The target is a membrane protein from Roseibacillus persicicus, possibly just one domain of it: MNTQGGNKLAQDVVIDGKLKFVDRLVFNGRLKGEITSEGALALQAQSLVEATITVKTVVIEGKVVGNVMATESARLLPSAVLIGNITTPSLTVDSGATFQGQATIGKPTLASK

The starting antibody Fv, numbered sequentially along each chain: VH: QVQLVQSGAEVKKPGASVKVSCRASGYTPPNVYDHWVRQAPGQGLEWMGWSNAKRGITNYTQKFQGRVTLTTDTSINTAYMELSRLRPDDTAVYYCARSRSVGGGSARLDPWGQGTLVTVSS VL: QSVLTQPPSASGSPGQSVTISCTGTSNDLPPDYLVSWYQHHPGKAPKLMIYENWIQASGVPDRFSGSKSGNTASLTVSGLQAEDEADYYCNSATRSGQVVFGGGTKLTVL

In silico complex, binder last:
Amino acid sequence: MNTQGGNKLAQDVVIDGKLKFVDRLVFNGRLKGEITSEGALALQAQSLVEATITVKTVVIEGKVVGNVMATESARLLPSAVLIGNITTPSLTVDSGATFQGQATIGKPTLASK
Amino acid sequence: QVQLVQSGAEVKKPGASVKVSCRASGYTPPNVYDHWVRQAPGQGLEWMGWSNAKRGITNYTQKFQGRVTLTTDTSINTAYMELSRLRPDDTAVYYCARSRSVGGGSARLDPWGQGTLVTVSS
Amino acid sequence: QSVLTQPPSASGSPGQSVTISCTGTSNDLPPDYLVSWYQHHPGKAPKLMIYENWIQASGVPDRFSGSKSGNTASLTVSGLQAEDEADYYCNSATRSGQVVFGGGTKLTVL
Repeated sequence: MNTQGGNKLAQDVVIDGKLKFVDRLVFNGRLKGEITSEGALALQAQSLVEATITVKTVVIEGKVVGNVMATESARLLPSAVLIGNITTPSLTVDSGATFQGQATIGKPTLASK
Repeated sequence: QVQLVQSGAEVKKPGASVKVSCRASGYTPPNVYDHWVRQAPGQGLEWMGWSNAKRGITNYTQKFQGRVTLTTDTSINTAYMELSRLRPDDTAVYYCARSRSVGGGSARLDPWGQGTLVTVSS
Repeated sequence: QSVLTQPPSASGSPGQSVTISCTGTSNDLPPDYLVSWYQHHPGKAPKLMIYENWIQASGVPDRFSGSKSGNTASLTVSGLQAEDEADYYCNSATRSGQVVFGGGTKLTVL
């Protein structure tokens, strides 16, 4: 069993481009572009992500502008801001979170485009 | 980084009340939840309740409803837990702890105070 | 008594791995709930080790890892060391903000 933690990218990280990870990523920086994985993404409180996100699971504490596809589940914590659409079989939006967009509850049907 | 410092140990008789303080040092974000958790001898951690001073709300476990009062003095960054009508089985170490959020299937408690032993005996 | 069930004890030899489970029903620990894990040495405050099922808290060694599948969360301690001997608690909360701890697991390093 691989018990190592995941990759962690701190608040001072700035990415303009495509970010792909395999298993786990904790992200607390700024990103514009895309995030793609078959794994788990945690967007911490200082994160600012202007991107299309395709992951297995995502937990959002920070701000996302763009569309999110989570093939298993998505959770918006009370500090989260999501401006854009989300497609996932399981969505939880905590009290205090801001969600502005359309939620489609079901498995994503699109291939990676 | 915030540290939580609690008042000292107390010895009480059955029927009395105890008030434990928990002072935060360092910056306190405006919307925090101050939790109280106790551990009786030989037992696990037992959550008692939380307070949120900014929202003016509290939440208590049913077991302690009517006996526990959680308050905050924001001018000195101090949370208080008062437990009334003490019984010998209230003997425990009482901890304060903080979260930025609670509910929706989640509670992340960090930091914790050092604990306050309250002994209730005749 | 707790709606989150942990084994009362676990053990391993130095250098080995041990996994501690935390299980609830579909109502008490559904798949979307987030679990935290705490280490508690006698006489000290509890310490947050893992939050959001798998994220290590600041200063926590990589040998502490977490996961959650369905209604079961797991804490794995690899490369066991003597200082890992402690009580370990999982927690979560209801949607209305009632916090729940598991019953605790005493980890012994042999």

All structures and effects described here were computed, not measured in an experiment.

Light-chain Y51A was predicted to be very damaging. Tyr51, a framework residue, had hydrogen-bonded to target Gln44, and with alanine there the complex could not be modelled reliably. Losing the hydroxyl and the supporting ring together probably removed an anchor.

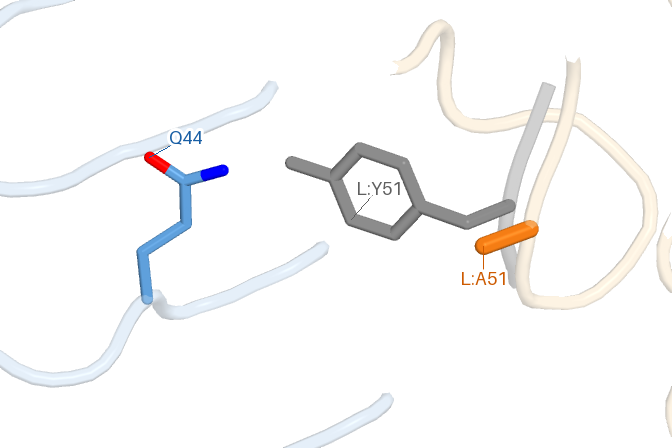
Light-chain Y51A beside target Gln44, with the old side chain in gray, the new one in orange and target residues in blue. Dashes in these pictures mark polar contacts in a single prediction; only those that persist from model to model count as bonds in the text.

Light-chain L34E, in CDR-L1, was predicted to be harmless but no improvement, so it was not kept. Leucine had rested against target Val59 and Arg75, whereas glutamate only grazed Arg75 and formed no salt bridge. The antibody shifted, losing light-chain Asp32's hydrogen bonds to target Arg75 and Thr92 but gaining others, including one from light-chain Tyr51 to target Glu61. These changes may have cancelled out.

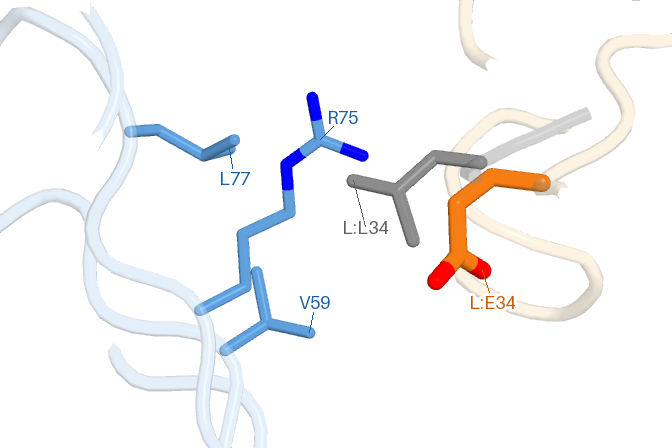
Light-chain L34E with target Val59, Arg75 and Leu77.

Light-chain L34Y scored above the starting design and became the parent sequence. Tyrosine gave up target Val59 but lay against target Arg75, and an aromatic face suits arginine's flat, charged end. The antibody shifted much as before, and heavy-chain Ser101 also gained a hydrogen bond to target Asp94. Since glutamate had caused a similar shift without benefit, the ring itself probably contributed.

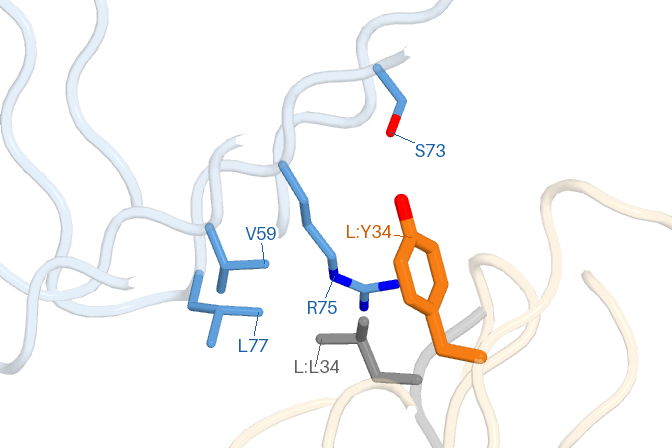
Light-chain L34Y with target Val59, Ser73, Arg75 and Leu77.

Light-chain R95K, in CDR-L3, was predicted to be helpful and was carried forward. Neither arginine nor lysine made a lasting contact with the target. A contact appeared elsewhere, between light-chain Ser65 and target Gln4, but the interface offered no clear explanation for the gain.

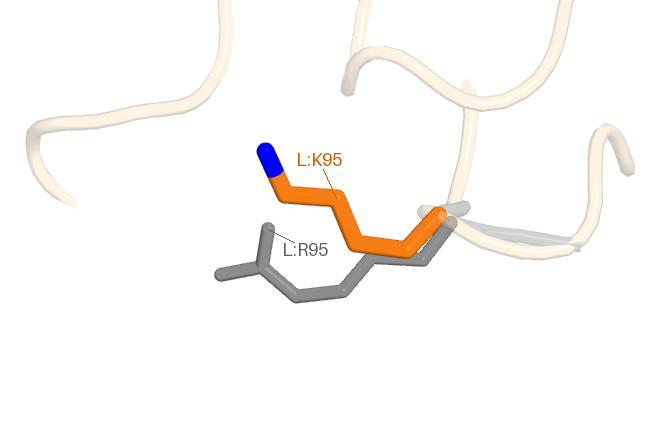
Light-chain R95K, with no target residue near enough to show.

Heavy-chain G104D, in CDR-H3, was predicted to be harmful. Glycine had only brushed target Arg75, and aspartate, instead of pairing with that arginine, ended up near target Asp94. Repulsion between the carboxylates, with no new bond from the aspartate to offset it, was a plausible cause.

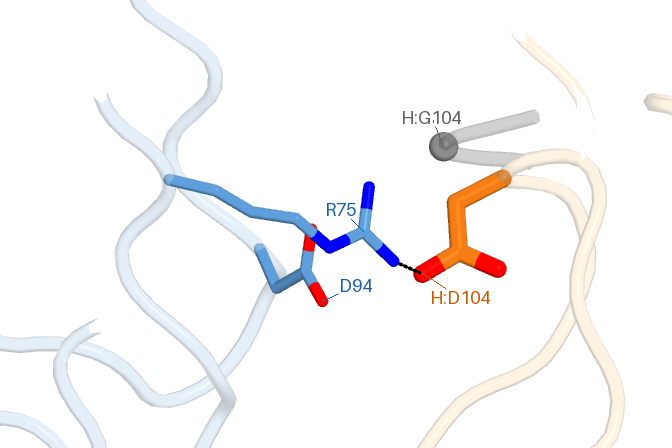
Heavy-chain G104D with target Arg75 and Asp94.

Light-chain Y34L, which restored the original leucine, scored below the parent sequence. Leucine still touched target Arg75, but light-chain Asp62 lost its salt bridge to target Lys8, and new hydrogen bonds elsewhere evidently did not compensate. This supported the idea that a ring suits Arg75 better than an aliphatic side chain does.

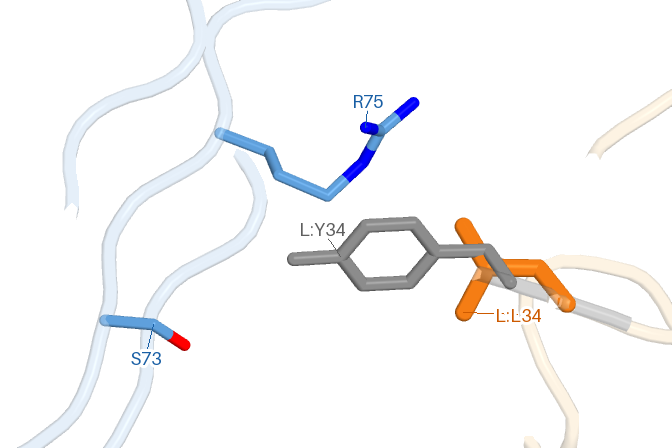
Light-chain Y34L with target Ser73 and Arg75.

For light-chain W54Y, in CDR-L2, the prediction was severe damage. Tryptophan had spread across target Arg24, Val26, Ala40, Leu41 and Ala42, a largely nonpolar patch on the strands. Tyrosine no longer reached Ala40 or Leu41. Small residues such as alanine leave a shallow surface, which the broader indole probably covered better.

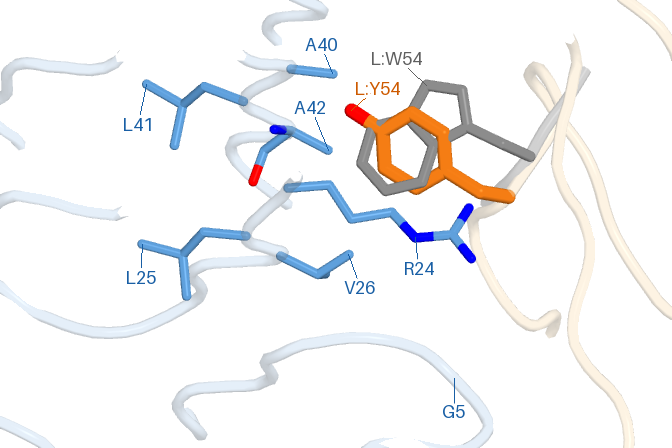
Light-chain W54Y with target Arg24, Val26, Ala40, Leu41 and Ala42.

Light-chain E52H, also in CDR-L2, was predicted to be harmful. In the parent sequence, Glu52 lay against target Arg75 and Leu77 and formed a salt bridge with the arginine. Histidine touched target Val59 and Arg75, but it is mostly uncharged and did not replace the salt bridge, which likely explains the drop.

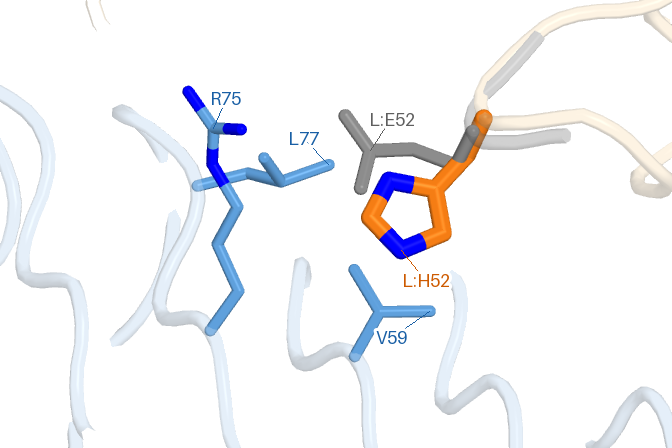
Light-chain E52H with target Val59, Arg75 and Leu77.

Light-chain E52F scored far below the parent sequence. Phenylalanine contacted target Val59, Arg75 and Leu77, but the salt bridge was again gone, and neighbouring light-chain Tyr51 no longer leaned on target Glu61. Added nonpolar contact was apparently a poor trade for charge pairing, especially with no polar group left to offer the arginine.

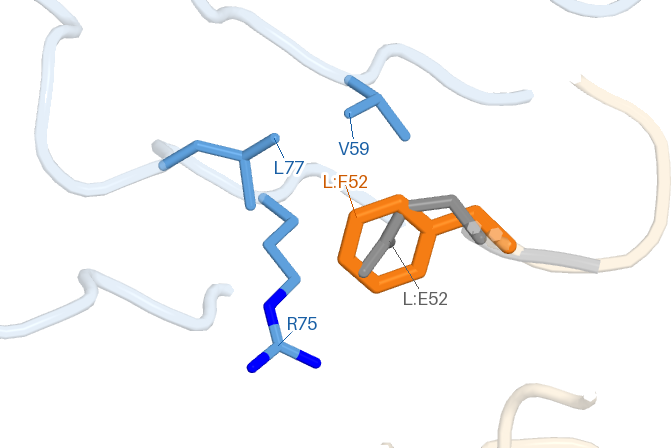
Light-chain E52F with target Val59, Arg75 and Leu77.

Light-chain I55P, in CDR-L2, was predicted to be damaging. Isoleucine had spanned target Ala42 and Val59, while proline reached only Ala42, and light-chain Tyr51 lost its packing against target Glu61. Proline was probably too compact for this spot, and it may also have constrained the loop.

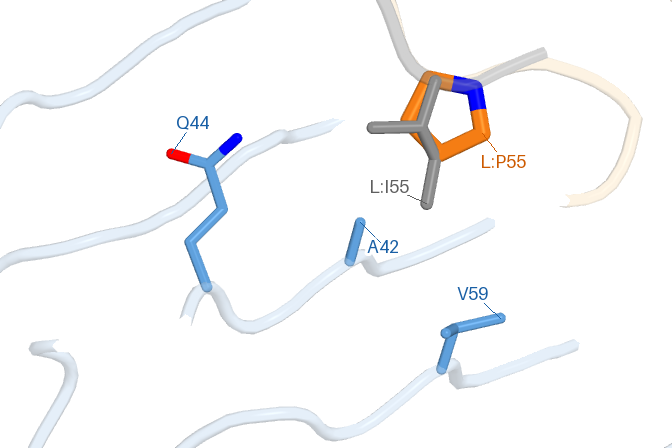
Light-chain I55P with target Ala42, Gln44 and Val59.

The combination of heavy-chain R55S + heavy-chain R100Q + light-chain I55V scored below the parent sequence. In CDR-H2, serine lost the arginine's marginal contact with target Ser95. In CDR-H3, glutamine stayed against target Pro78, as arginine had. The light-chain valine, like proline, kept target Ala42 but fell short of target Val59. That fitted a need for reach there, although no single mutation could be blamed.

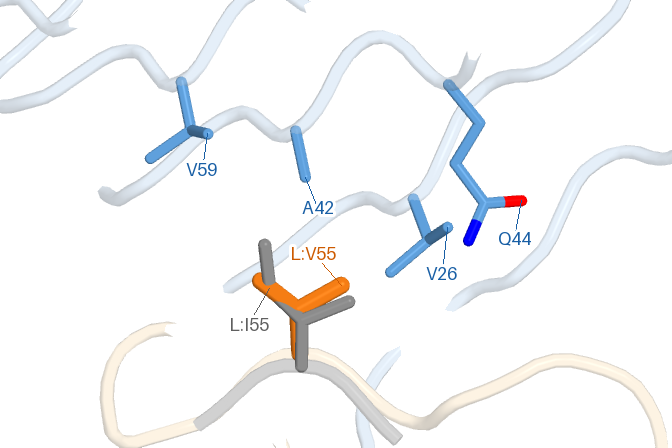
Light-chain I55V with target Val26, Ala42, Gln44 and Val59.

Light-chain I55G was predicted to be highly damaging, and no dependable binding arrangement emerged. Glycine left no side chain to meet target Ala42 or Val59 and would also loosen the loop. Every smaller residue tried here had appeared in a poorer design, suggesting that isoleucine's nonpolar bulk mattered.

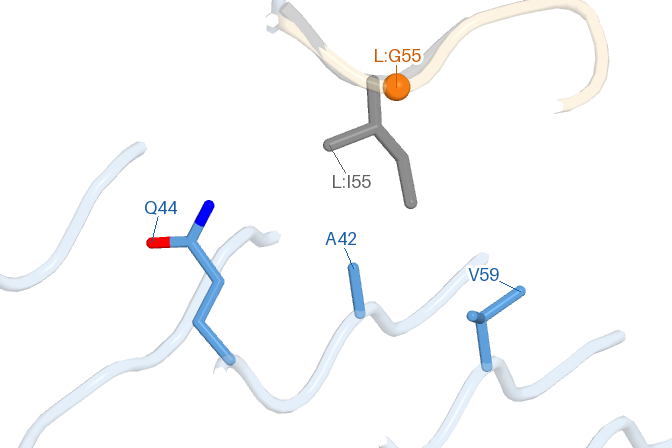
Light-chain I55G, overlaid on the parent sequence's pose, with target Ala42, Gln44 and Val59.

Heavy-chain N31D + G103E + G104H was predicted to be advantageous and became the new parent sequence. In CDR-H1, Asp31 lost the hydrogen bond that asparagine had made to target Ser95. In CDR-H3, where Gly103 had made no stable contact, glutamate hydrogen-bonded to that serine and its backbone, despite sitting near target Asp94. His104, replacing a glycine that merely skimmed target Arg75, settled against target Thr92 and Asp94 and hydrogen-bonded to the aspartate.

Unlike the aspartate tried earlier at heavy-chain position 104, histidine can donate a hydrogen bond to a carboxylate. Light-chain contacts with target Lys8, Val26 and Gln44 also appeared. The new CDR-H3 bonds offered a plausible explanation, but none of these mutations was tested alone.

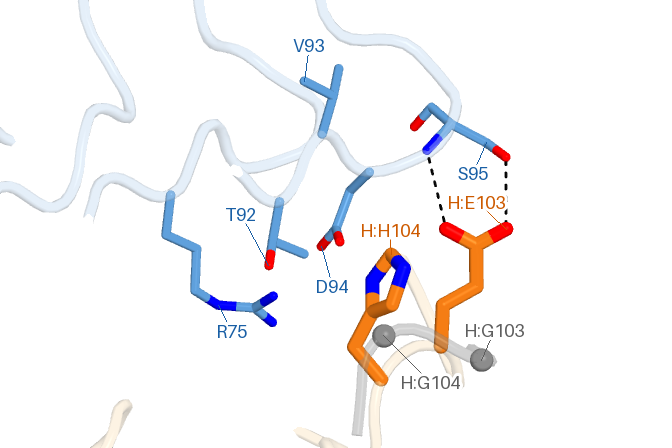
Heavy-chain G103E + G104H with target Arg75, Thr92, Val93, Asp94 and Ser95.

Heavy-chain R55M scored far below the parent sequence. Arginine had been only loosely in touch with target Ser95, methionine made no consistent contact, and light-chain Ile55 slipped off target Val26. These small changes did not account for so large a drop. Both this design and the earlier one with serine removed a positive charge here, so an electrostatic role was possible but unproven.

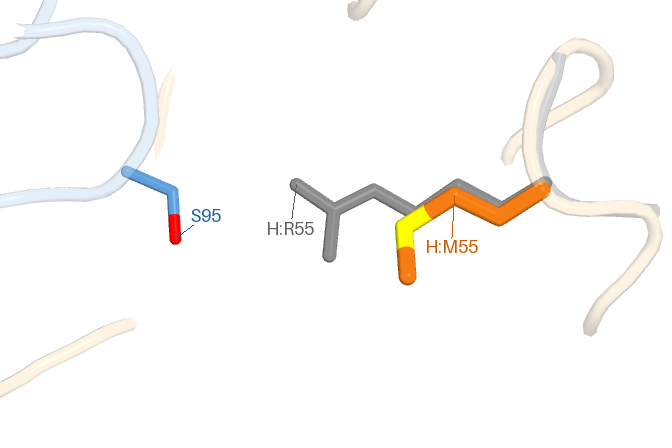
Heavy-chain R55M with target Ser95.

Light-chain G97L, in CDR-L3, was predicted to be very harmful. Neither residue contacted the target persistently, yet heavy-chain CDR-H3 rearranged. Its Glu103 lost a hydrogen bond to target Ser95, and its His104 lost both the contact with target Thr92 and the hydrogen bond to target Asp94. New contacts, including heavy-chain Ser106 to target Arg75, did not make up for this. Glycine may have provided space or a backbone shape that the neighbouring loop needed.

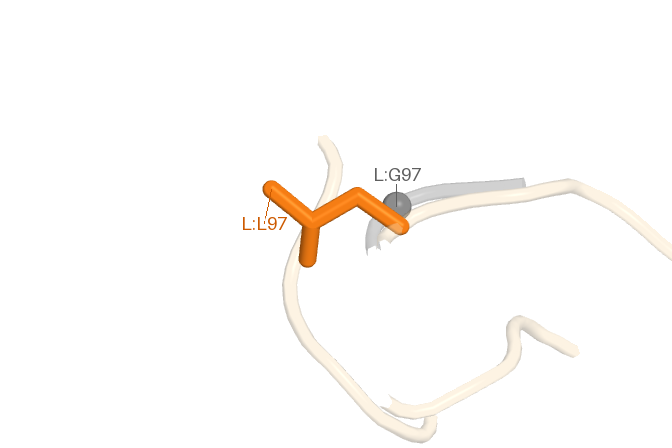
Light-chain G97L, with no target residue within drawing range.

The best design carried light-chain L34Y + R95K and heavy-chain N31D + G103E + G104H. It scored far above the starting design, with a confidently predicted interface: VH: QVQLVQSGAEVKKPGASVKVSCRASGYTPPDVYDHWVRQAPGQGLEWMGWSNAKRGITNYTQKFQGRVTLTTDTSINTAYMELSRLRPDDTAVYYCARSRSVEHGSARLDPWGQGTLVTVSS VL: QSVLTQPPSASGSPGQSVTISCTGTSNDLPPDYYVSWYQHHPGKAPKLMIYENWIQASGVPDRFSGSKSGNTASLTVSGLQAEDEADYYCNSATKSGQVVFGGGTKLTVL

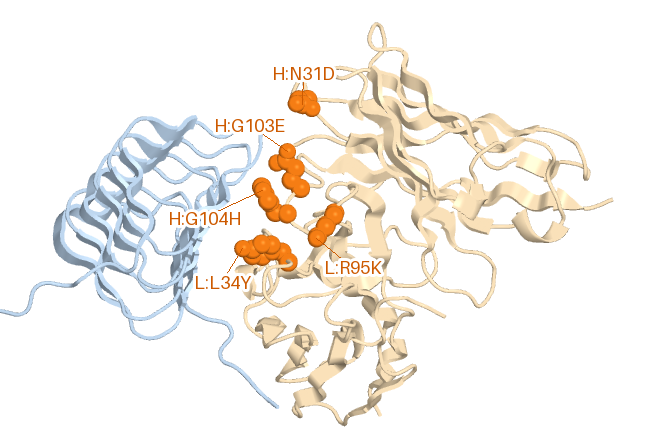
The whole final complex, with the target in pale blue, the antibody in pale orange and side chains that differ from the start as orange spheres.

For this target, the predictions favor broad nonpolar coverage of the strands around Val26, Ala40, Ala42 and Val59, supplied by light-chain Trp54 and Ile55, with light-chain Tyr51 hydrogen-bonding to target Gln44 and Glu61. Target Arg75 was best served by an aromatic ring at light-chain position 34 and a carboxylate at light-chain position 52. Around target Thr92, Asp94 and Ser95, the predictions favor hydrogen-bonding side chains such as heavy-chain Glu103 and His104, though these were only assessed together with heavy-chain Asp31. Salt bridges from heavy-chain Arg108 to target Glu61 and from light-chain Asp62 to target Lys8 were also present, but were not tested directly.

The predictions argue against shrinking light-chain Tyr51, Trp54 or Ile55, trading light-chain Glu52 for a ring, or putting aspartate at heavy-chain position 104. They also favor keeping heavy-chain Arg55 and light-chain Gly97, whose replacement was costly even though they had little or no contact with the target.